# Varying a minibinder against the acyl-CoA thioester hydrolase YbgC

Target, YbgC from Bacteroidota: MEHKTHIKVRYYETDQMGVVHHSNYIRYFETAREEMMDHFGVPYTYTESLGIIMPVHAIHCDYIHPARYGQVLTVVTTIKEMPRSRITFHYRVLNDSDTLLATGYVTLAFVNASRGVPVRAPRFLTEVLEKYVNLKKTNQQENV

Starting minibinder, 91 residues: SFEDALEIIFDIDTYIYRRGSIDLDELAASLRRKYGDRATLDARRDGNRFRLEFVWNDGDRATIDIVELRNPDSGETKFVVRADYLGNFNQ

The two are predicted to dock like this:
Amino acid sequence: MEHKTHIKVRYYETDQMGVVHHSNYIRYFETAREEMMDHFGVPYTYTESLGIIMPVHAIHCDYIHPARYGQVLTVVTTIKEMPRSRITFHYRVLNDSDTLLATGYVTLAFVNASRGVPVRAPRFLTEVLEKYVNLKKTNQQENV
Amino acid sequence: SFEDALEIIFDIDTYIYRRGSIDLDELAASLRRKYGDRATLDARRDGNRFRLEFVWNDGDRATIDIVELRNPDSGETKFVVRADYLGNFNQ
């Protein structure tokens, strides 16, 4: 399950030399996963309506080549496995010449907002993702 | 908190960018001045590898691992950063 987001680098995301700060890649990741979830009809507001928030559990970013002001980046966001207690988004960041600039992942938890405790991924989300993560069908169910 | 973890990643990135290298004692002192009233920092170095571990008073945790590498093509130093953050949701 994959989605591409296009981001134009803004000057306030860069230093005096026009180089993007590493922390802004994490914000590009956030923009990309929000866009992906909106695209697939499972916006965060839907999850929040069930009283569930999705705080960041883990972040990883490998910084390979700098991004610069004026570039249009492509963030390729991938979900590789069905969520249970956590959902992990994988990212590749490319410039407009298809050079790989960064890779990473962000893992989010599902937390009951009023109780502050972990919960499993809501059913509406897993039901939608099943339609697109069919390459990840359980091997036990593939024997038909 | 997660917002603190994001600021810490930004501060480390800014430090590396401005210095081109890591003096761990200097970096740790800077981070302790900014975050020490609400988090405990454990900073370790093993050769070209650096680990910074934060534990917030509310039980949130972050680990930043940094590897300093020489770029063989340019001769410049490159830094690979890994950040892990764990929120405490049982309080």
């Amino acid at each position: 399950m994959e989605h591409k987001t296009h981001i134009k680098v803004r000057y306030y995301e860069t230093d005096q030399m026009g180089v993007v700060h590493h922390s802004n890649y994490i914000r590009y990741f956030e923009t990309a996963r929000e866009e992906m979830m909106d695209h697939f009809g499972v916006p965060y507001t839907y999850t929040e309506s069930l009283g569930i928030i999705m705080p960041v559990h883990a972040i990883h970013c490998d910084y390979i080549h700098p991004a610069r002001y004026g570039q249009v980046l492509t963030v390729v966001t991938t979900i590789k496995e069905m969520p249970r207690s956590r959902i992990t988004f994988h990212y590749r960041v490319l410039n407009d010449s298809d050079t790989l600039l960064a890779t990473g992942y962000v893992t989010l938890a599902f937390v009951n907002a009023s109780r502050g405790v972990p919960v499993r991924a809501p059913r509406f989300l897993t039901e939608v993702l099943e339609k697109y993560v069919n390459l990840k069908k359980t091997n036990q169910q593939e024997n038909v | 908190s997660f917002e603190d973890a994001l600021e810490i990643i930004f501060d480390i990135d800014t430090y590396i960018y401005r210095r081109g290298s890591i003096d761990l004692d200097e970096l740790a002192a800077s981070l302790r001045r900014k975050y020490g009233d609400r988090a405990t920092l454990d900073a370790r170095r093993d050769g070209n590898r650096f680990r910074l571990e934060f534990v917030w008073n509310d039980g949130d945790r972050a680990t930043i691992d940094i590897v300093e590498l020489r770029n063989p093509d340019s001769g410049e130093t490159k830094f690979v950063v890994r950040a892990d953050y764990l929120g405490n949701f049982n309080q």

The target site combines a strand (H57 to Y63), its flanking loops and nearby A109 with a helix bearing H22, S23 and I26 and a loop bearing Q16, M17 and H21. All structures and binding effects described here are computed rather than measured. Mutations are always in the binder, and each mutant is made from and compared with the best design so far.

## 1. Y85I/L86H

The starting design has no reliable placement on the target, so its contacts are unknown. What does Y85I/L86H, in strand 4, do?

Result: Predicted binding is about the same, and the pair is dropped. Placement stays uncertain, leaving no contacts to interpret.

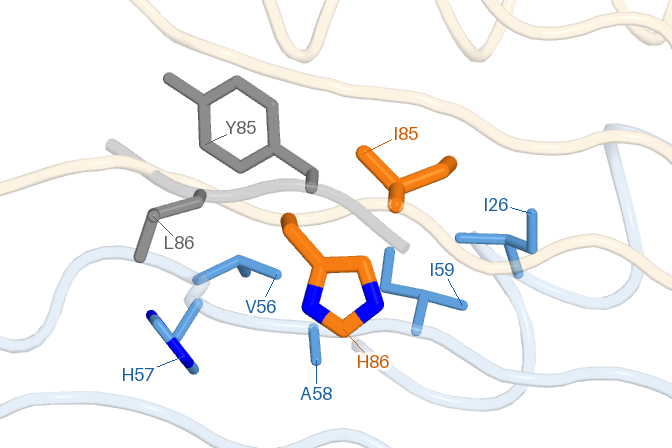
Y85I/L86H near target V56, H57 and I59, with old side chains gray, new ones orange and target residues blue. Throughout, dashed lines are the polar contacts of just the one model drawn; the text counts only contacts that most of the models share.

## 2. K78P

How does K78P fare, replacing a strand 4 lysine of unknown contacts with proline?

Result: The mutant scores level with the start and is set aside. It still cannot be placed reliably.

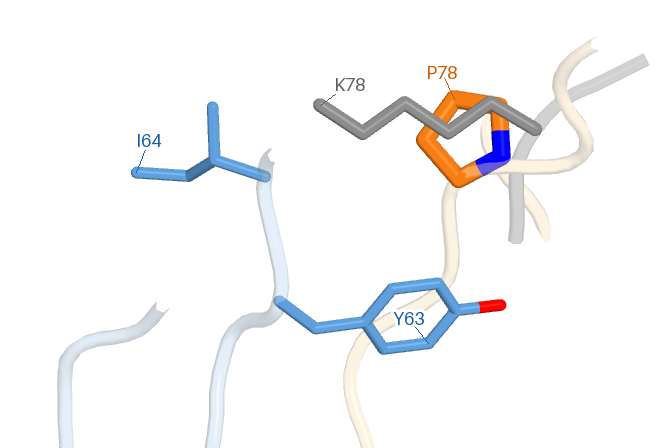
K78P near target Y63 and I64.

## 3. G87A

Binder G87, also without known contacts, lies in the loop after strand 4. What follows when G87A adds a methyl group?

Result: The mutant is a better predicted binder and is kept. The binder now has a defined placement, with A87 resting against target H57 and their backbones hydrogen-bonded. Alanine is less flexible than glycine and may steady the end of the strand for pairing.

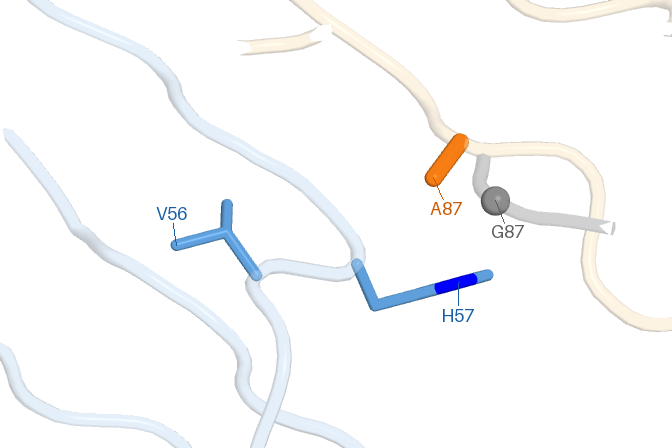
G87A beside target V56 and H57.

## 4. F89L

Binder F89, in a loop, touches target P55, V56, H57 and A109. What is the effect of F89L?

Result: The modelled interaction is essentially unchanged, and F89 stays. Leucine reaches only target H57, suggesting that the ring's wider contacts add little.

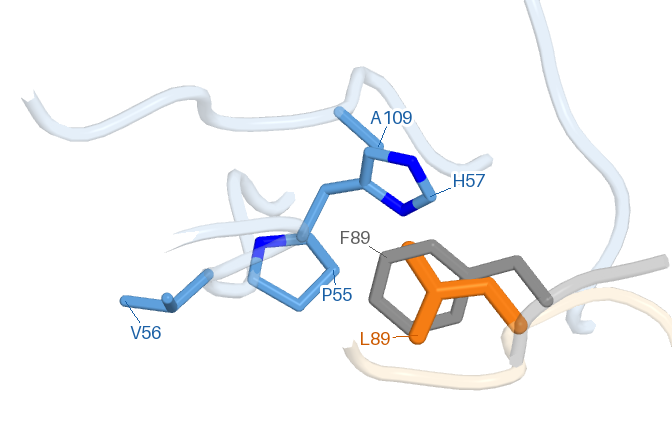
F89L with target P55, V56, H57 and A109.

## 5. L86E

In strand 4, binder L86 leans on target H57. What happens when L86E puts a charge there?

Result: Predicted binding hardly moves, and L86 remains. Glutamate only grazes target H57 and A58, so close packing here seems dispensable.

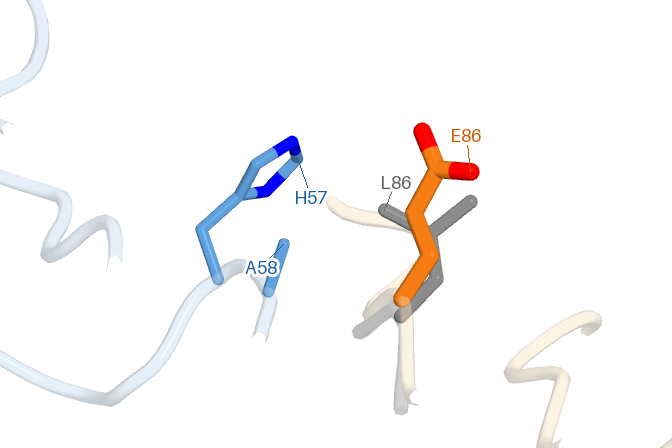
L86E beside target H57 and A58.

## 6. V81I/R82F

In strand 4, binder V81 touches target H22 and Y63 and shares a backbone hydrogen bond with the latter. Binder R82 lies against target H60 and forms a salt bridge with target D62. How does V81I/R82F compare?

Result: It is a far poorer predicted binder and is discarded. The binder loses its reliable placement. Phenylalanine cannot form the salt bridge, a plausible cause, though the two mutations are not tested separately.

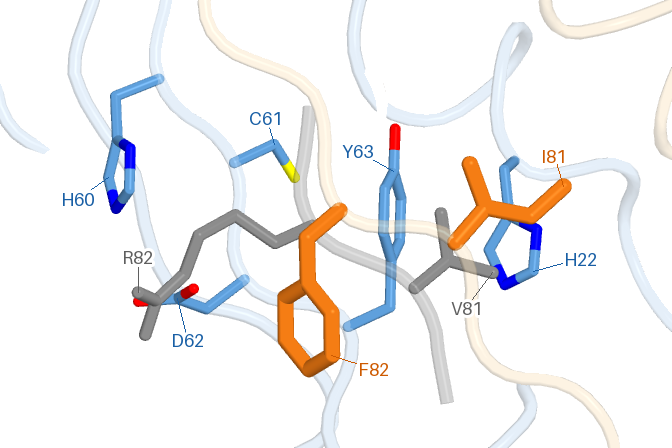
V81I/R82F laid onto the earlier design's pose, with target H22, H60, D62 and Y63.

## 7. I9L/V81M

Binder I9, in helix 1, contacts target H22 and S23, while binder V81 meets target H22 and Y63. What does I9L/V81M bring?

Result: The modelled interaction gets much stronger, and both mutations carry forward. L9 touches only target S23, and M81 keeps valine's partners and backbone bond. Removing branching next to the backbone may help, since leucine suits helices and methionine can adapt to neighboring rings. The contacts alone do not explain the gain or show which mutation supplies it.

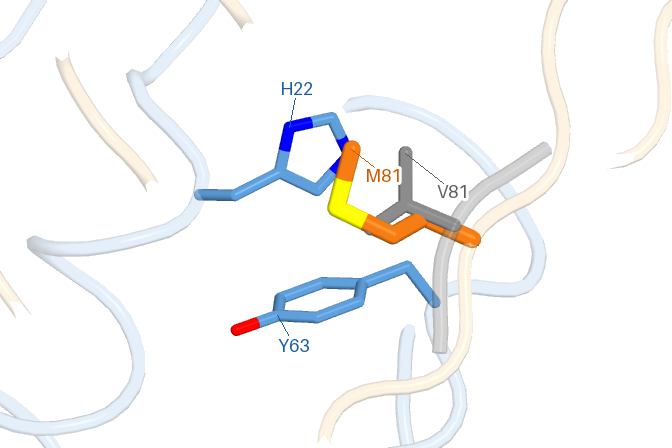
V81M with target H22 and Y63.

## 8. F2G/D13N

In helix 1, binder F2 touches target I26 and I59. Binder D13 sits against target H22, hydrogen-bonding to its backbone and side chain. Where does F2G/D13N rank?

Result: It scores far below the best design so far and is dropped. G2 makes no lasting contact, while N13 touches and hydrogen-bonds to target H21 and H22 but lacks the backbone bond. Lost hydrophobic packing, a looser helix or the altered bonding could each contribute.

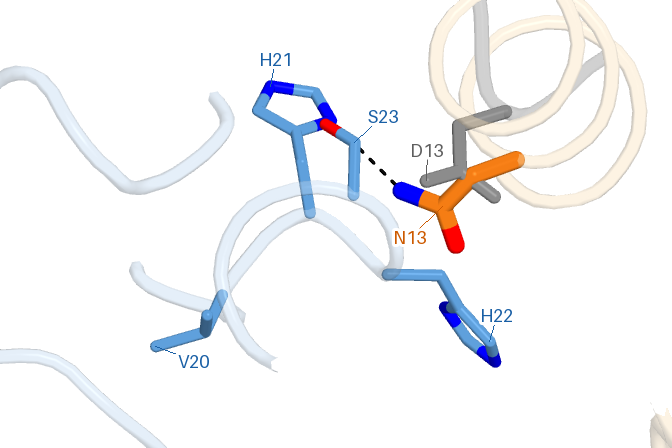
D13N among target V20, H21, H22 and S23.

## 9. Y85E/L86V

Binder Y85 contacts target V56 and I59 and pairs with the latter's backbone, while binder L86 touches target H57. What comes of Y85E/L86V?

Result: The pair is predicted to impair binding severely and is not kept. No dependable placement remains. A charge facing hydrophobic target residues is the likelier culprit, given that position 86 tolerates glutamate, but valine may contribute.

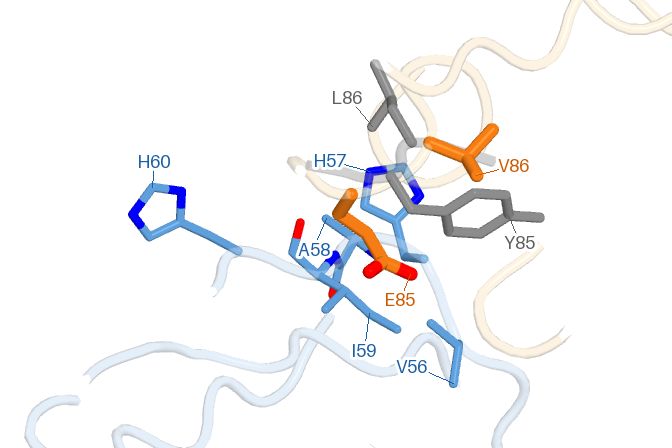
Y85E/L86V laid onto the earlier design's pose, along target V56 to H60.

## 10. D13M/M81Q

Binder D13 hydrogen-bonds to target H22, and binder M81 lies against target H22 and Y63. What if D13M/M81Q makes the first nonpolar and the second polar?

Result: The modelled interaction gets much weaker, so neither is adopted. M13 still touches target H22 but loses the hydrogen bonds, whereas Q81 retains methionine's contacts. Binder L9 gains target H22, and binder Y17 stops packing against target Q16. The missing bonds probably matter, although glutamine's polarity may also cost something.

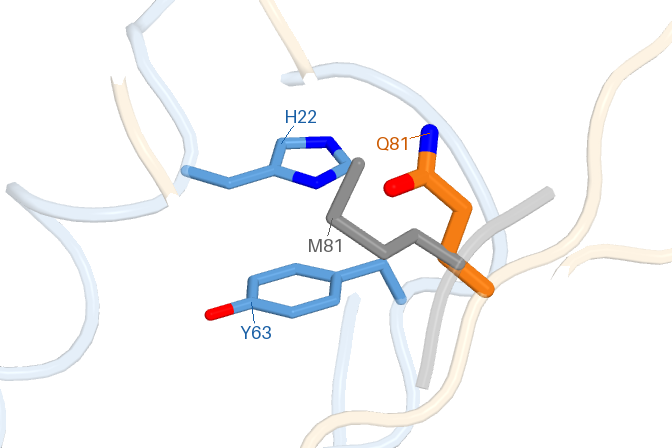
M81Q with target H22 and Y63.

## 11. F89Y

Binder F89 still contacts target P55, V56, H57 and A109. What does the added hydroxyl of F89Y do?

Result: The mutant scores about the same, and F89 is retained. Tyrosine has no persistent target contact, and binder Y85 loses its packing against target I59. Again, the contacts at position 89 appear to count for little.

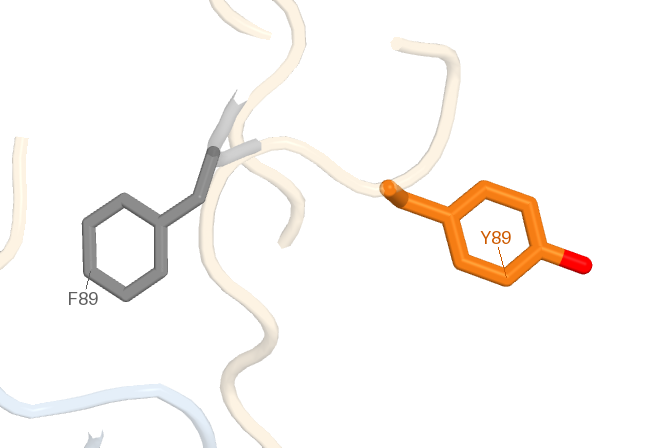
F89Y, with the old binder laid onto the new pose.

## 12. F2L

Binder F2 rests on target I26 and I59. How does the smaller hydrophobic side chain of F2L fare?

Result: It is predicted to improve binding and carries forward. L2 touches target V56 and I59, while binder Y85 gives up its packing against both. Leucine may fit this hydrophobic patch more comfortably, though the exchange of contacts does not establish why.

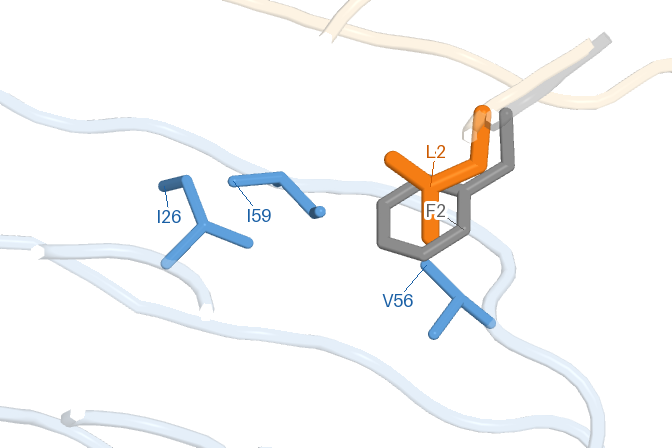
F2L with target I26, V56 and I59.

## 13. A5F/F10E

In helix 1, binder A5 has no consistent target contact, and binder F10 touches target H21. What is the effect of A5F/F10E?

Result: The mutant scores above the best design so far and replaces it. F5 reaches target I59, and E10 still touches target H21. Binder L9 gains target H22, and binder Y85 regains packing against target I59 as binder L2 loses it. The new ring plausibly fills space that alanine leaves empty.

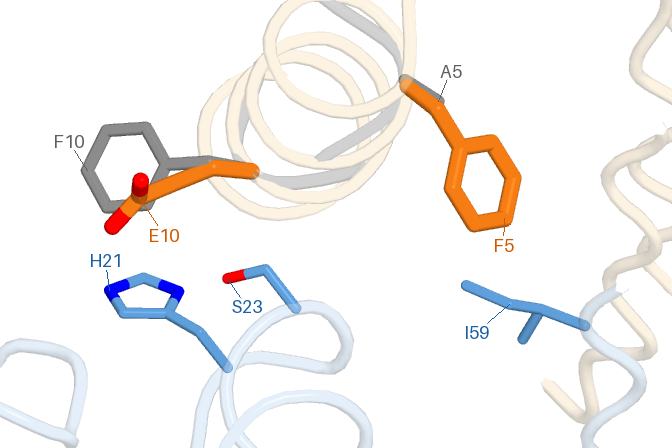
A5F/F10E with target H21, S23 and I59.

## 14. E10F

Binder E10 lies against target H21. What happens when E10F restores phenylalanine while F5 stays?

Result: Predicted binding is much the same, so E10 remains. F10 also touches target H21, and binder L9 loses target H22. With either residue serving at position 10, the preceding gain appears to come from A5F.

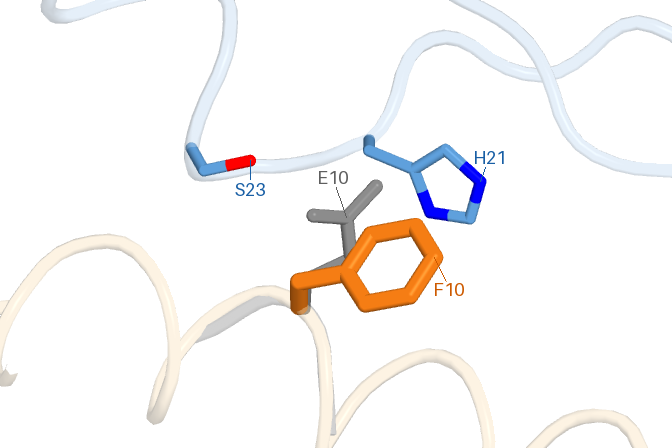
E10F beside target H21 and S23.

## 15. D84P

Binder D84, in strand 4, touches and hydrogen-bonds to target H60. How does D84P compare?

Result: The mutant is a much poorer predicted binder and is discarded. Its position on the target becomes uncertain. Proline lacks both aspartate's carboxylate and a backbone NH, so it probably removes the bond and distorts the pairing strand.

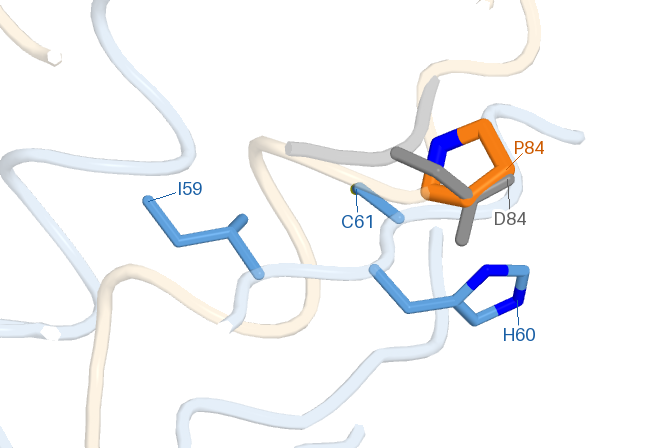
D84P laid onto the earlier design's pose, with target I59, H60 and C61.

## 16. M81L/A87S

Binder M81 touches target H22 and Y63, and binder A87 touches target H57, with backbone bonds to target Y63 and H57 respectively. What does M81L/A87S change?

Result: The modelled interaction holds roughly steady, and the pair is not adopted. Those contacts all persist, and binder F89 adds target V111. Leucine and serine seem to be adequate substitutes, at least together.

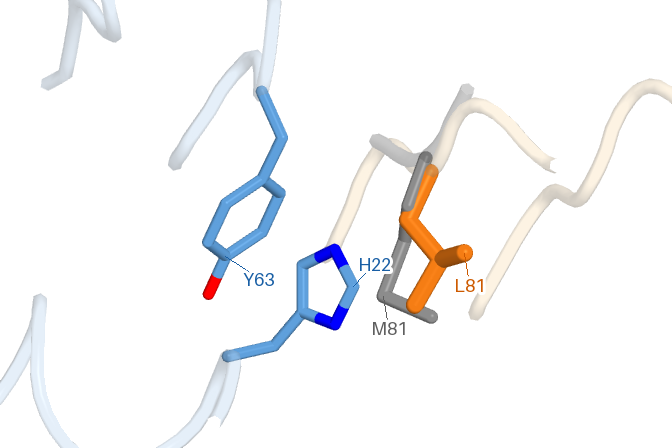
M81L with target H22 and Y63.

## What does this target want from a binder?

The best design overall is mutant 13, which carries F2L/A5F/I9L/F10E/V81M/G87A. It is a far better predicted binder than the start, with a confidently modelled interface.

Its sequence: SLEDFLEILEDIDTYIYRRGSIDLDELAASLRRKYGDRATLDARRDGNRFRLEFVWNDGDRATIDIVELRNPDSGETKFVMRADYLANFNQ

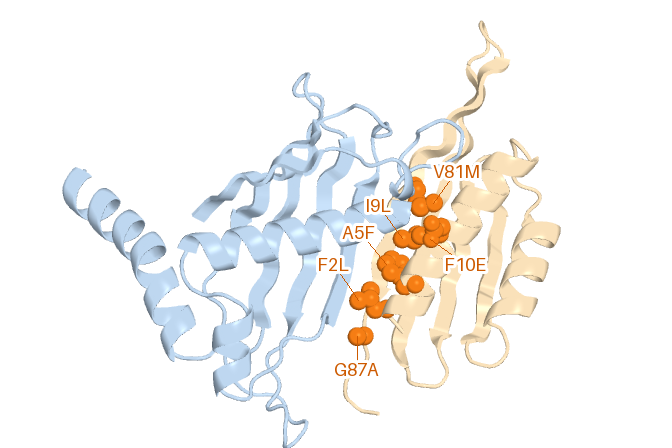
The final complex, with the target pale blue, the binder pale orange and side chains that differ from the start as orange spheres.

The predictions favor a binder strand paired with the target's strand. Binder M81, A83, Y85 and the loop residue A87 form backbone hydrogen bonds with target Y63, C61, I59 and H57, respectively. Between them, binder R82 offers a positive charge to target D62, and binder D84 a hydrogen bond to target H60. Alanine is preferred to glycine at binder position 87, and methionine or leucine appears to suit 81.

On binder helix 1, the predictions favor leucine at 2 and phenylalanine at 5 to cover hydrophobic target V56 and I59. Leucine at 9, favored together with M81, lies against target H22 and S23, and aspartate at 13 hydrogen-bonds to target H22. Binder positions 10, 86 and 89 tolerate the single substitutions tried.

The clearest thing to avoid is proline at binder position 84. Paired mutations also argue, less directly, against glycine at 2, replacing D13 or R82, and a negative charge at 85.